Reading an antibody interface, swap by swap

The starting design is an antibody Fv set against a thioredoxin domain-containing protein from Enterococcus. Every structure here is computed, and every statement about binding is inferred from those models rather than measured.

Target sequence: MVKQNEKAMLNQEKERAAVVLADNETCVLFFYKDTCADCQKVYPTVYEEDQGENNIVFINLNQPKNRHYIKTYTLEKVPTFVTPKRRYVGTDTRKIQQLIAENNDERSED

Starting design: VH: QVQLVQSGAEVKKPGASVKVSCKASGYDFSYSFMHWVRQAPGQGLEWMGEIIQVLDDINYNEKFKSRVTMTRDTSTSTVYMELSSLRSEDTAVYYCARTEDYMTLVLWGQGTTVTVSS VL: DIQMTQSPSSLSASVGDRVTITCRASQGIDNALAWYQQKPGKAPKLLIYSASSLQTGVPSRFSGSGSGTDFTFTISSLQPEDIATYYCQQSYTQSLTFGQGTKLEIK

Predicted structure:
Amino acid sequence: MVKQNEKAMLNQEKERAAVVLADNETCVLFFYKDTCADCQKVYPTVYEEDQGENNIVFINLNQPKNRHYIKTYTLEKVPTFVTPKRRYVGTDTRKIQQLIAENNDERSED
Amino acid sequence: QVQLVQSGAEVKKPGASVKVSCKASGYDFSYSFMHWVRQAPGQGLEWMGEIIQVLDDINYNEKFKSRVTMTRDTSTSTVYMELSSLRSEDTAVYYCARTEDYMTLVLWGQGTTVTVSS
Amino acid sequence: DIQMTQSPSSLSASVGDRVTITCRASQGIDNALAWYQQKPGKAPKLLIYSASSLQTGVPSRFSGSGSGTDFTFTISSLQPEDIATYYCQQSYTQSLTFGQGTKLEIK
């Protein structure tokens, strides 16, 4: 139902935070816009995946200070997921969850 | 060098529409963050909206949202601003401007004077 | 929207004077503040970005300071060519807003 998603978005008043990425960032980078329908569709799944691991960086492109990442990461569409080894553009939650899980495994091995 | 060249002055009657063009030259047109800013005679600067070229994403100032349309033509490296239902208070110089990082307006067009009079 | 209030609205000073213009934001904007110079009949020109960073090619007599809600623009030694209107602008949100401007004249 839409109400769970609306509550998640309201609880993320900080989702427009400016983000400075670490030099050797190994987390999943989640590039989105809070006003984007496709982003809203996947956001609850990404939020849940982050709760147990704190391993996803949420980068809202509606925050002006985050916009330089559009050029840096050659973003042409949102949502986009980037890890050190992988990139996924789309809304398939199974593929998103797999990308996150594989990245978690790779981070724990290093 | 990137330059922004705007279309010429316009004289319009109330109720008409105006479409101002802004042609960019330069390497990174697709990653340009283009803005429209207007200035009424003797007044300050007023932001109207922006277009993020590569994402085809547009953010309007709510004041103008019902009357403004911003578009682009990548084949000619041109952005457009169309303002409809013109009123005398829309008399102003209209500027296009470009940002890269930090949302500061580094490069400005020469301005387009729009005069709305009966 | 974030309101930007400049002070003073107009100012007269002599060549060589130190000139100070202030800009206040209606909420905290970190350092997301720029200063522009506009001469009559011309488009605005960016002088300072990120509150205190000098744009390339801008003379060092221009400076900016501040963070949060209170910002200051300074010309250390006023020159005749500095006659202009000066604007601050916040970029903390996508809805950019400008101060009302400060008209600077030479006595």

Binder residues are marked HC (heavy chain) or LC (light chain), and unmarked residues belong to the target. Numbering runs sequentially along each chain.

The Fv sits on a target helix and nearby loops. On the helix, HC Y31 lies against K71, HC F33 against R67 and I70, HC I52 against R67, and HC M103 against P64 and R67. HC E50 forms a salt bridge with R67, and LC N31 hydrogen-bonds to K65. In the loops, HC V54 meets E76, HC L55 covers L75, E76 and K77, HC D57 pairs with K33, and LC Q94 rests on N62. Each mutant is made from, and compared with, the current lead, initially this design.

1. What's the verdict on HC Y31->R + HC D101->N? Prediction: strongly unfavourable, with much weaker binding. HC Y31, in CDR-H1, lay against K71, while HC D101, in CDR-H3, only grazed H68. The mutant has no reliable placement on the target. Adding a positive charge and removing a negative one may suit this lysine- and arginine-bearing helix poorly, but neither swap can be blamed alone.

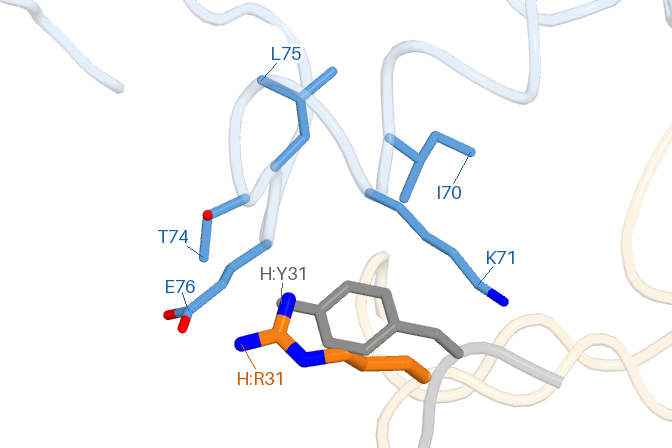
HC Y31->R near I70, K71, T74, L75 and E76, with the old side chain gray, the new one orange and target residues blue. The close-ups each come from a single predicted structure, whose polar contacts are dashed; the text follows the consensus of the predictions, so the two can differ.

2. How does HC D28->E look for binding? Prediction: unremarkable, with binding essentially unchanged. The swap keeps the negative charge and lengthens the side chain by one carbon. Neither acid makes lasting contact with the target from this CDR-H1 position, so the extra reach seems to go unused.

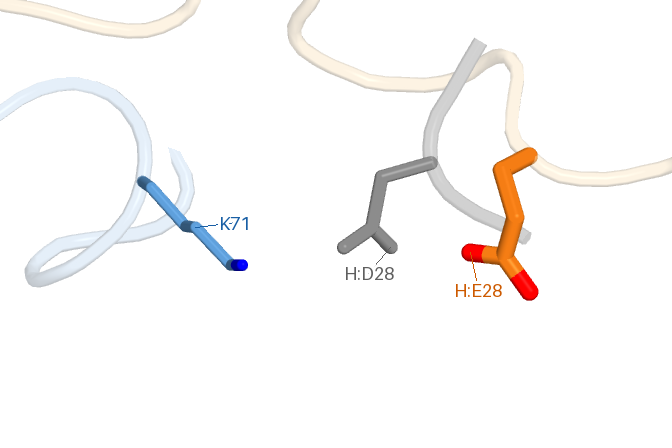
HC D28->E, shown with target K71.

3. True or false: HC Y31->F + HC F33->Y would boost the binder's affinity for the target. Prediction: false; affinity stays about level. HC F31 still lies against K71 without its hydroxyl. HC Y33 keeps I70 and trades packing on R67 for a hydrogen bond to that residue's backbone. Both CDR-H1 rings survive, which may be why so little changes.

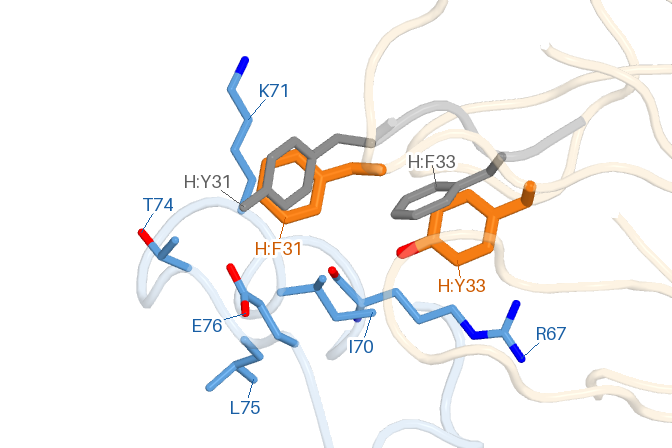
HC Y31->F + HC F33->Y beside target R67, I70, K71 and T74 to E76.

4. What's the verdict on LC D30->V + LC S91->R? Prediction: unfavourable, with weaker binding. LC D30, in CDR-L1, just brushed K65, and LC S91, in CDR-L3, just brushed P64. The mutant cannot be docked with confidence. Losing an acid near K65 or introducing a bulky cation near R67 could each be responsible.

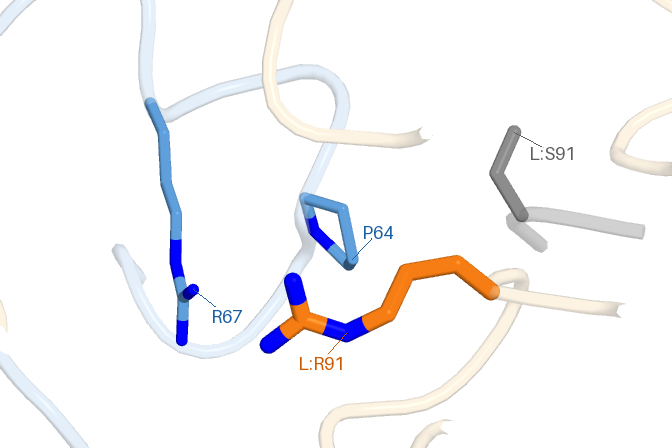
LC S91->R with target P64 and R67.

5. How does HC Y31->K + HC D57->Y look for binding? Prediction: very poor; binding deteriorates sharply. The swaps remove the ring against K71 and the CDR-H2 acid that paired with K33, and no dependable pose remains. As in mutant 1, the binder becomes more positive, a plausible handicap opposite these lysines, though the two effects cannot be separated.

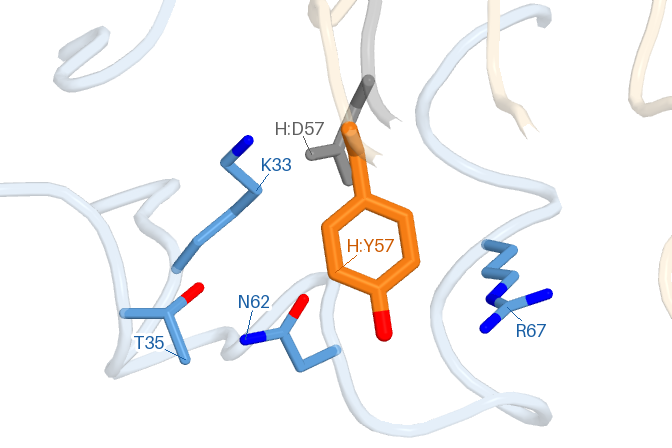
HC D57->Y among target K33, T35, N62 and R67.

6. True or false: HC Y31->D would boost the binder's affinity for the target. Prediction: false; affinity stays about level. The packing against K71 disappears, and the aspartate finds no steady partner. The ring therefore looks dispensable in the starting design, or perhaps a negative charge near the basic helix makes up for its loss.

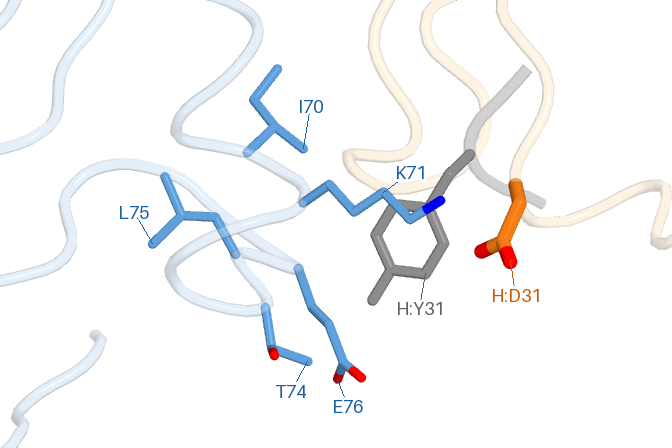
HC Y31->D near target I70, K71 and T74 to E76.

7. What's the verdict on HC D101->S + LC D30->Y? Prediction: unfavourable, with weaker binding. The two aspartates made only glancing contact, HC D101 with H68 and LC D30 with K65, yet the mutant's placement becomes uncertain. Charges act over a distance, so removing both acids may cost more than their light contacts suggest.

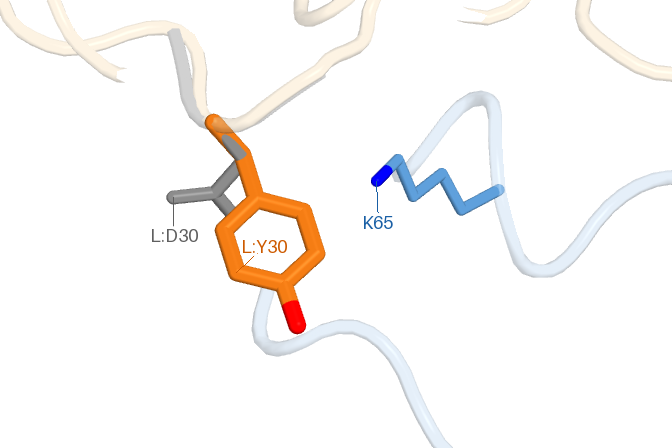
LC D30->Y beside target K65, with the mutant laid onto the earlier design's pose.

8. How does HC L55->V look for binding? Prediction: poor; binding deteriorates. This CDR-H2 leucine covered L75, E76 and K77, and with valine the model finds no convincing pose. Valine is also hydrophobic, but it is shorter and branches closer to the backbone. The single swap suggests that this position needs enough reach to meet the target loop.

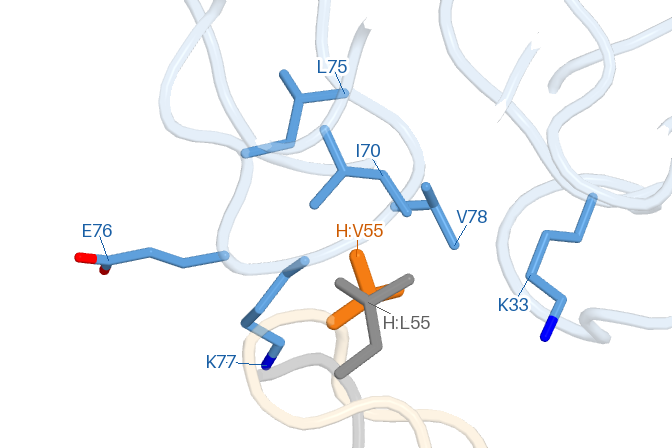
HC L55->V facing target K33, I70 and L75 to V78.

9. True or false: HC D101->F + LC Y92->W would boost the binder's affinity for the target. Prediction: false; affinity stays about level. HC F101 settles against H68, which the aspartate only skimmed. In CDR-L3, LC Y92 hardly reached Q63 and P64, whereas LC W92 lies against Q63 and K65 and makes a backbone hydrogen bond with Q63. LC D30 also gains packing on K65. The added contacts bring no predicted benefit, perhaps because an acid is lost in exchange.

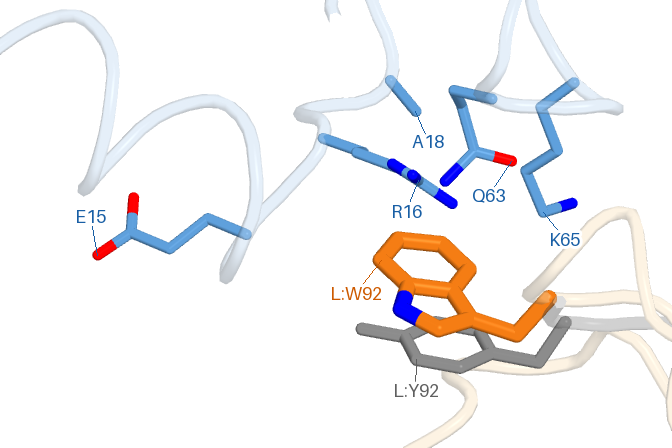
LC Y92->W with target E15, R16, A18, Q63 and K65.

10. What's the verdict on HC I52->L + LC Y92->A? Prediction: neutral, with binding about the same. HC I52, in CDR-H2, lay against R67, while the leucine merely grazes I70. LC A92 brushes Q63 and P64 much as the tyrosine did. With both tryptophan and alanine tolerated in paired swaps, LC position 92 appears to carry little of the interface.

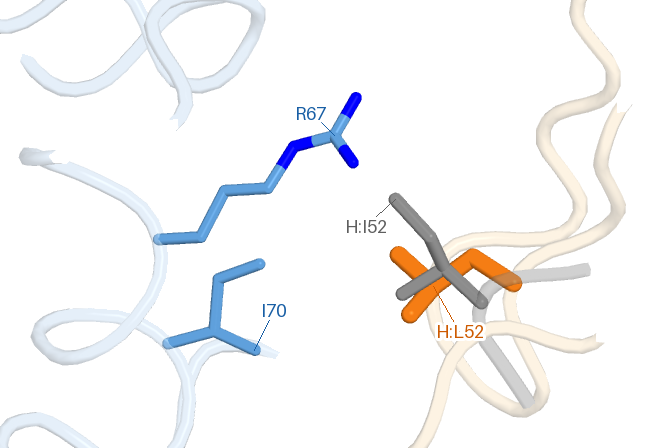
HC I52->L next to target R67 and I70.

11. How does HC D28->T look for binding? Prediction: unremarkable, with little change in binding. Like aspartate and glutamate, threonine makes no persistent target contact here. This time the charge is removed, so evidently not every acid on the binder matters.

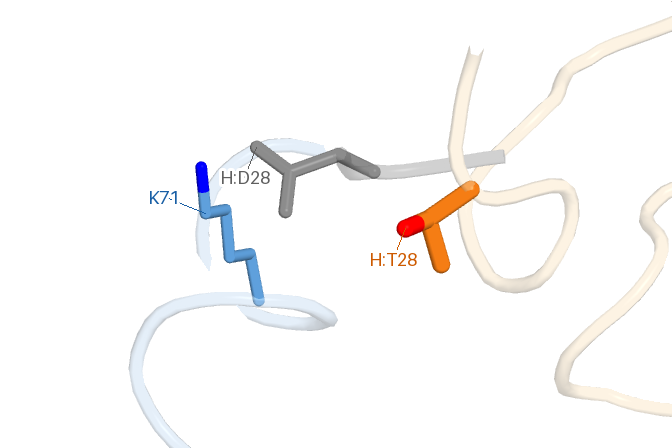
HC D28->T, drawn with target K71.

12. True or false: HC D57->N would boost the binder's affinity for the target. Prediction: false; affinity goes down. Asparagine has nearly the shape of aspartate but cannot form its salt bridge with K33, and the mutant has no trustworthy pose. This single swap points to the charge itself as important, which also fits the decline with tyrosine here in mutant 5.

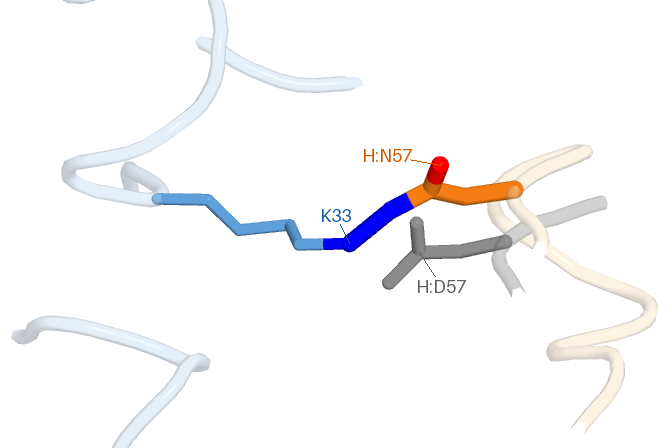
HC D57->N opposite target K33.

13. What's the verdict on HC Q53->I? Prediction: strongly favourable; binding improves greatly. Neither residue makes steady contact with the target, and HC M103 actually loses its packing on R67, so the contacts do not explain the gain. One possibility is that the β-branched isoleucine steadies CDR-H2, where neighbouring residues do meet the target. This mutant becomes the current lead.

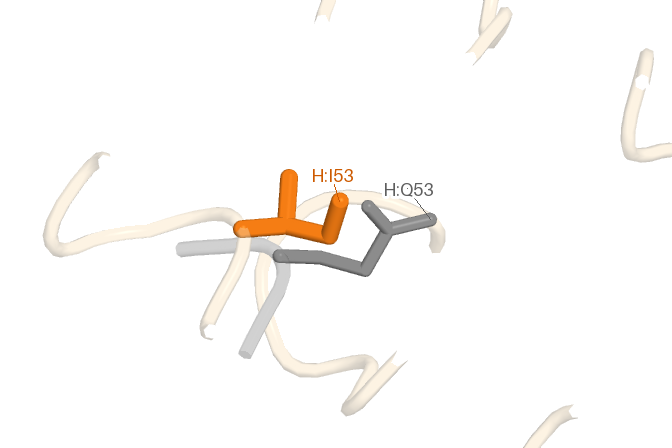
HC Q53->I, with no target residue close enough to be drawn.

14. How does HC S30->K + HC L55->F look for binding? Prediction: promising; binding improves. HC S30, in CDR-H1, had no lasting partner, but the lysine lies against E76 and forms a salt bridge with it. HC L55 covered just E76 and K77 in the lead, while phenylalanine also reaches K33, L61, I70, L75 and V78. The ring seems to fill a hollow lined by hydrophobic residues and lysine stems, and the new positive charge has an acid to pair with. The credit cannot be divided, and both swaps join HC I53 in the current lead.

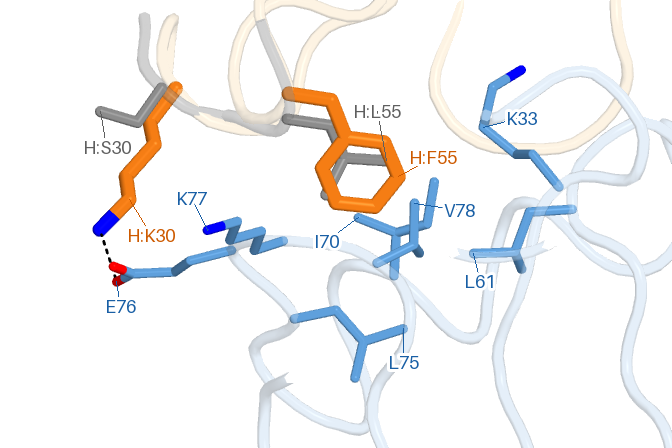
HC S30->K + HC L55->F with target K33, L61, I70 and L75 to V78.

15. True or false: HC Y31->M + HC M103->A would boost the binder's affinity for the target. Prediction: false; affinity falls steeply. In the current lead, HC Y31 lies against I70, K71 and T74 and hydrogen-bonds to the backbone of L75. Methionine keeps that packing and adds E76, but loses the hydrogen bond. In CDR-H3, HC A103 barely reaches P64, which the methionine covered, and HC Y102 comes away from K65. Either swap could be costly. HC Y31 now does more than it did at the start, so its earlier tolerance may no longer hold.

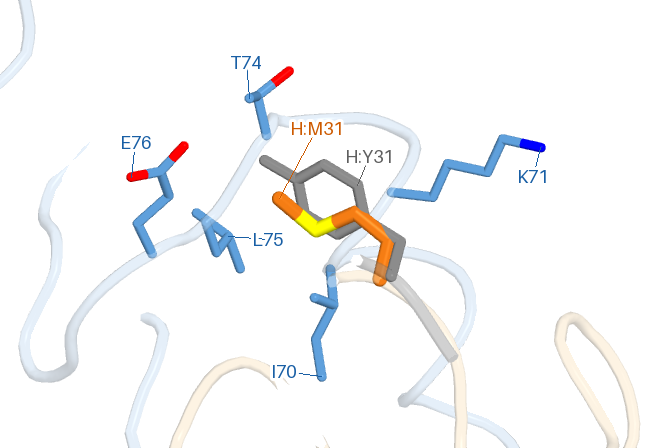
HC Y31->M beside target I70, K71 and T74 to E76.

16. What's the verdict on HC F55->E + HC D101->I? Prediction: strongly unfavourable, with much weaker binding. The ring nestled among L61, I70, L75 and V78 gives way to a charge, and the acid that skimmed H68 becomes hydrophobic. The mutant cannot be placed reliably. Losing the ring is the likelier cause, given its extensive contacts, but it is not tested alone.

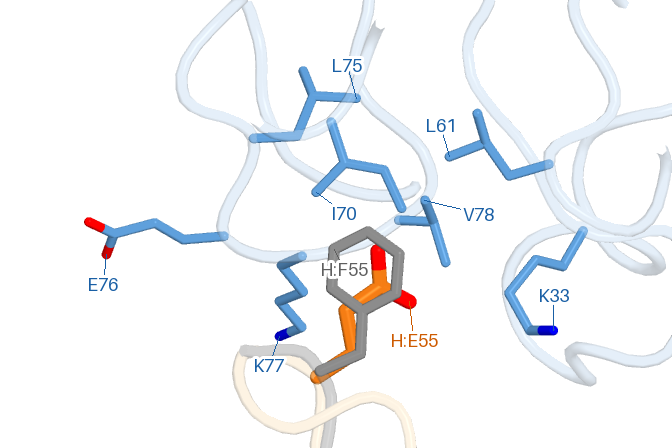
HC F55->E among target K33, L61, I70 and L75 to V78, with the mutant laid onto the earlier design's pose.

17. How does HC V54->A + HC F55->E look for binding? Prediction: very poor; binding deteriorates sharply. HC V54 lay against E76, whereas alanine only brushes I70, L75 and E76. HC E55 forms a salt bridge with K33 and touches E76, but gives up the ring's other contacts. HC Y31 also loses its hydrogen bond to L75, although HC M103 regains R67 and LC Q94 hydrogen-bonds to N62. A new salt bridge apparently cannot repay so much lost hydrophobic packing in CDR-H2.

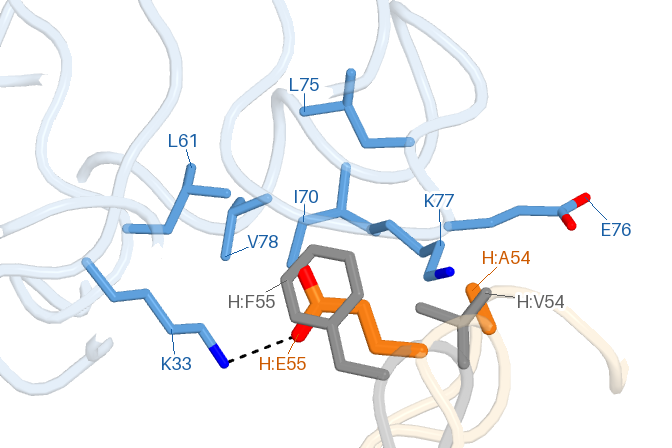
HC V54->A + HC F55->E facing target K33, L61, I70 and L75 to V78.

18. True or false: HC D56->N + LC Q94->E would boost the binder's affinity for the target. Prediction: true, affinity goes up. HC position 56, in CDR-H2, has no steady target contact either way. LC Q94, in CDR-L3, rested on N62 and hydrogen-bonded to R67. Glutamate keeps that packing, hydrogen-bonds to N62 and forms salt bridges with R16, K33 and R67. An acid amid this positive cluster is the likely explanation, although the swaps are only tested together. Both enter the current lead.

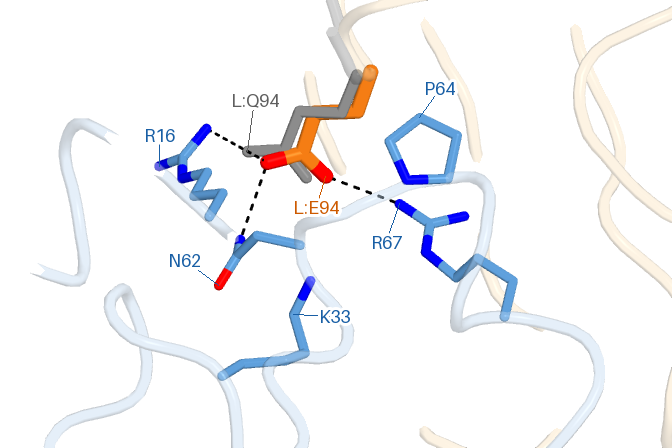
LC Q94->E among target R16, K33, N62, P64 and R67.

Mutant 18 is the best design overall, carrying HC S30->K + HC Q53->I + HC L55->F + HC D56->N + LC Q94->E. It is predicted to bind far better than the starting design, and its interface is modelled with confidence.

Final design: VH: QVQLVQSGAEVKKPGASVKVSCKASGYDFKYSFMHWVRQAPGQGLEWMGEIIIVFNDINYNEKFKSRVTMTRDTSTSTVYMELSSLRSEDTAVYYCARTEDYMTLVLWGQGTTVTVSS VL: DIQMTQSPSSLSASVGDRVTITCRASQGIDNALAWYQQKPGKAPKLLIYSASSLQTGVPSRFSGSGSGTDFTFTISSLQPEDIATYYCQQSYTESLTFGQGTKLEIK

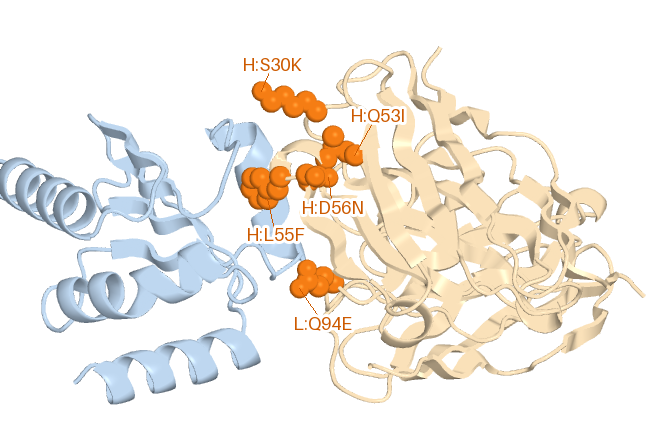
The whole final complex, with the target pale blue, the binder pale orange and side chains that differ from the start as orange spheres.

What does this target want from a binder? The predictions favour a large hydrophobic side chain at HC position 55, with phenylalanine reaching L61, I70, L75 and V78, and acids facing the target's positive charges. HC D57 pairs with K33, and LC E94 with R16, K33 and R67. HC E50 and LC D30 add salt bridges to R67 and K65, though neither is tested alone. A positive residue fits at HC position 30, where it meets E76, and isoleucine is favoured at HC position 53 despite making no steady contact.

Along the helix, the models support keeping HC Y31 against I70, K71 and T74 with its hydrogen bond to L75, an aromatic ring at HC position 33, and HC M103 on P64. HC position 28 and LC position 92 appear permissive. The predictions argue against valine or glutamate at HC position 55 and against neutralising HC D57. On the weaker evidence of paired swaps, they also discourage positive residues at HC position 31 or LC position 91, and removing both HC D101 and LC D30.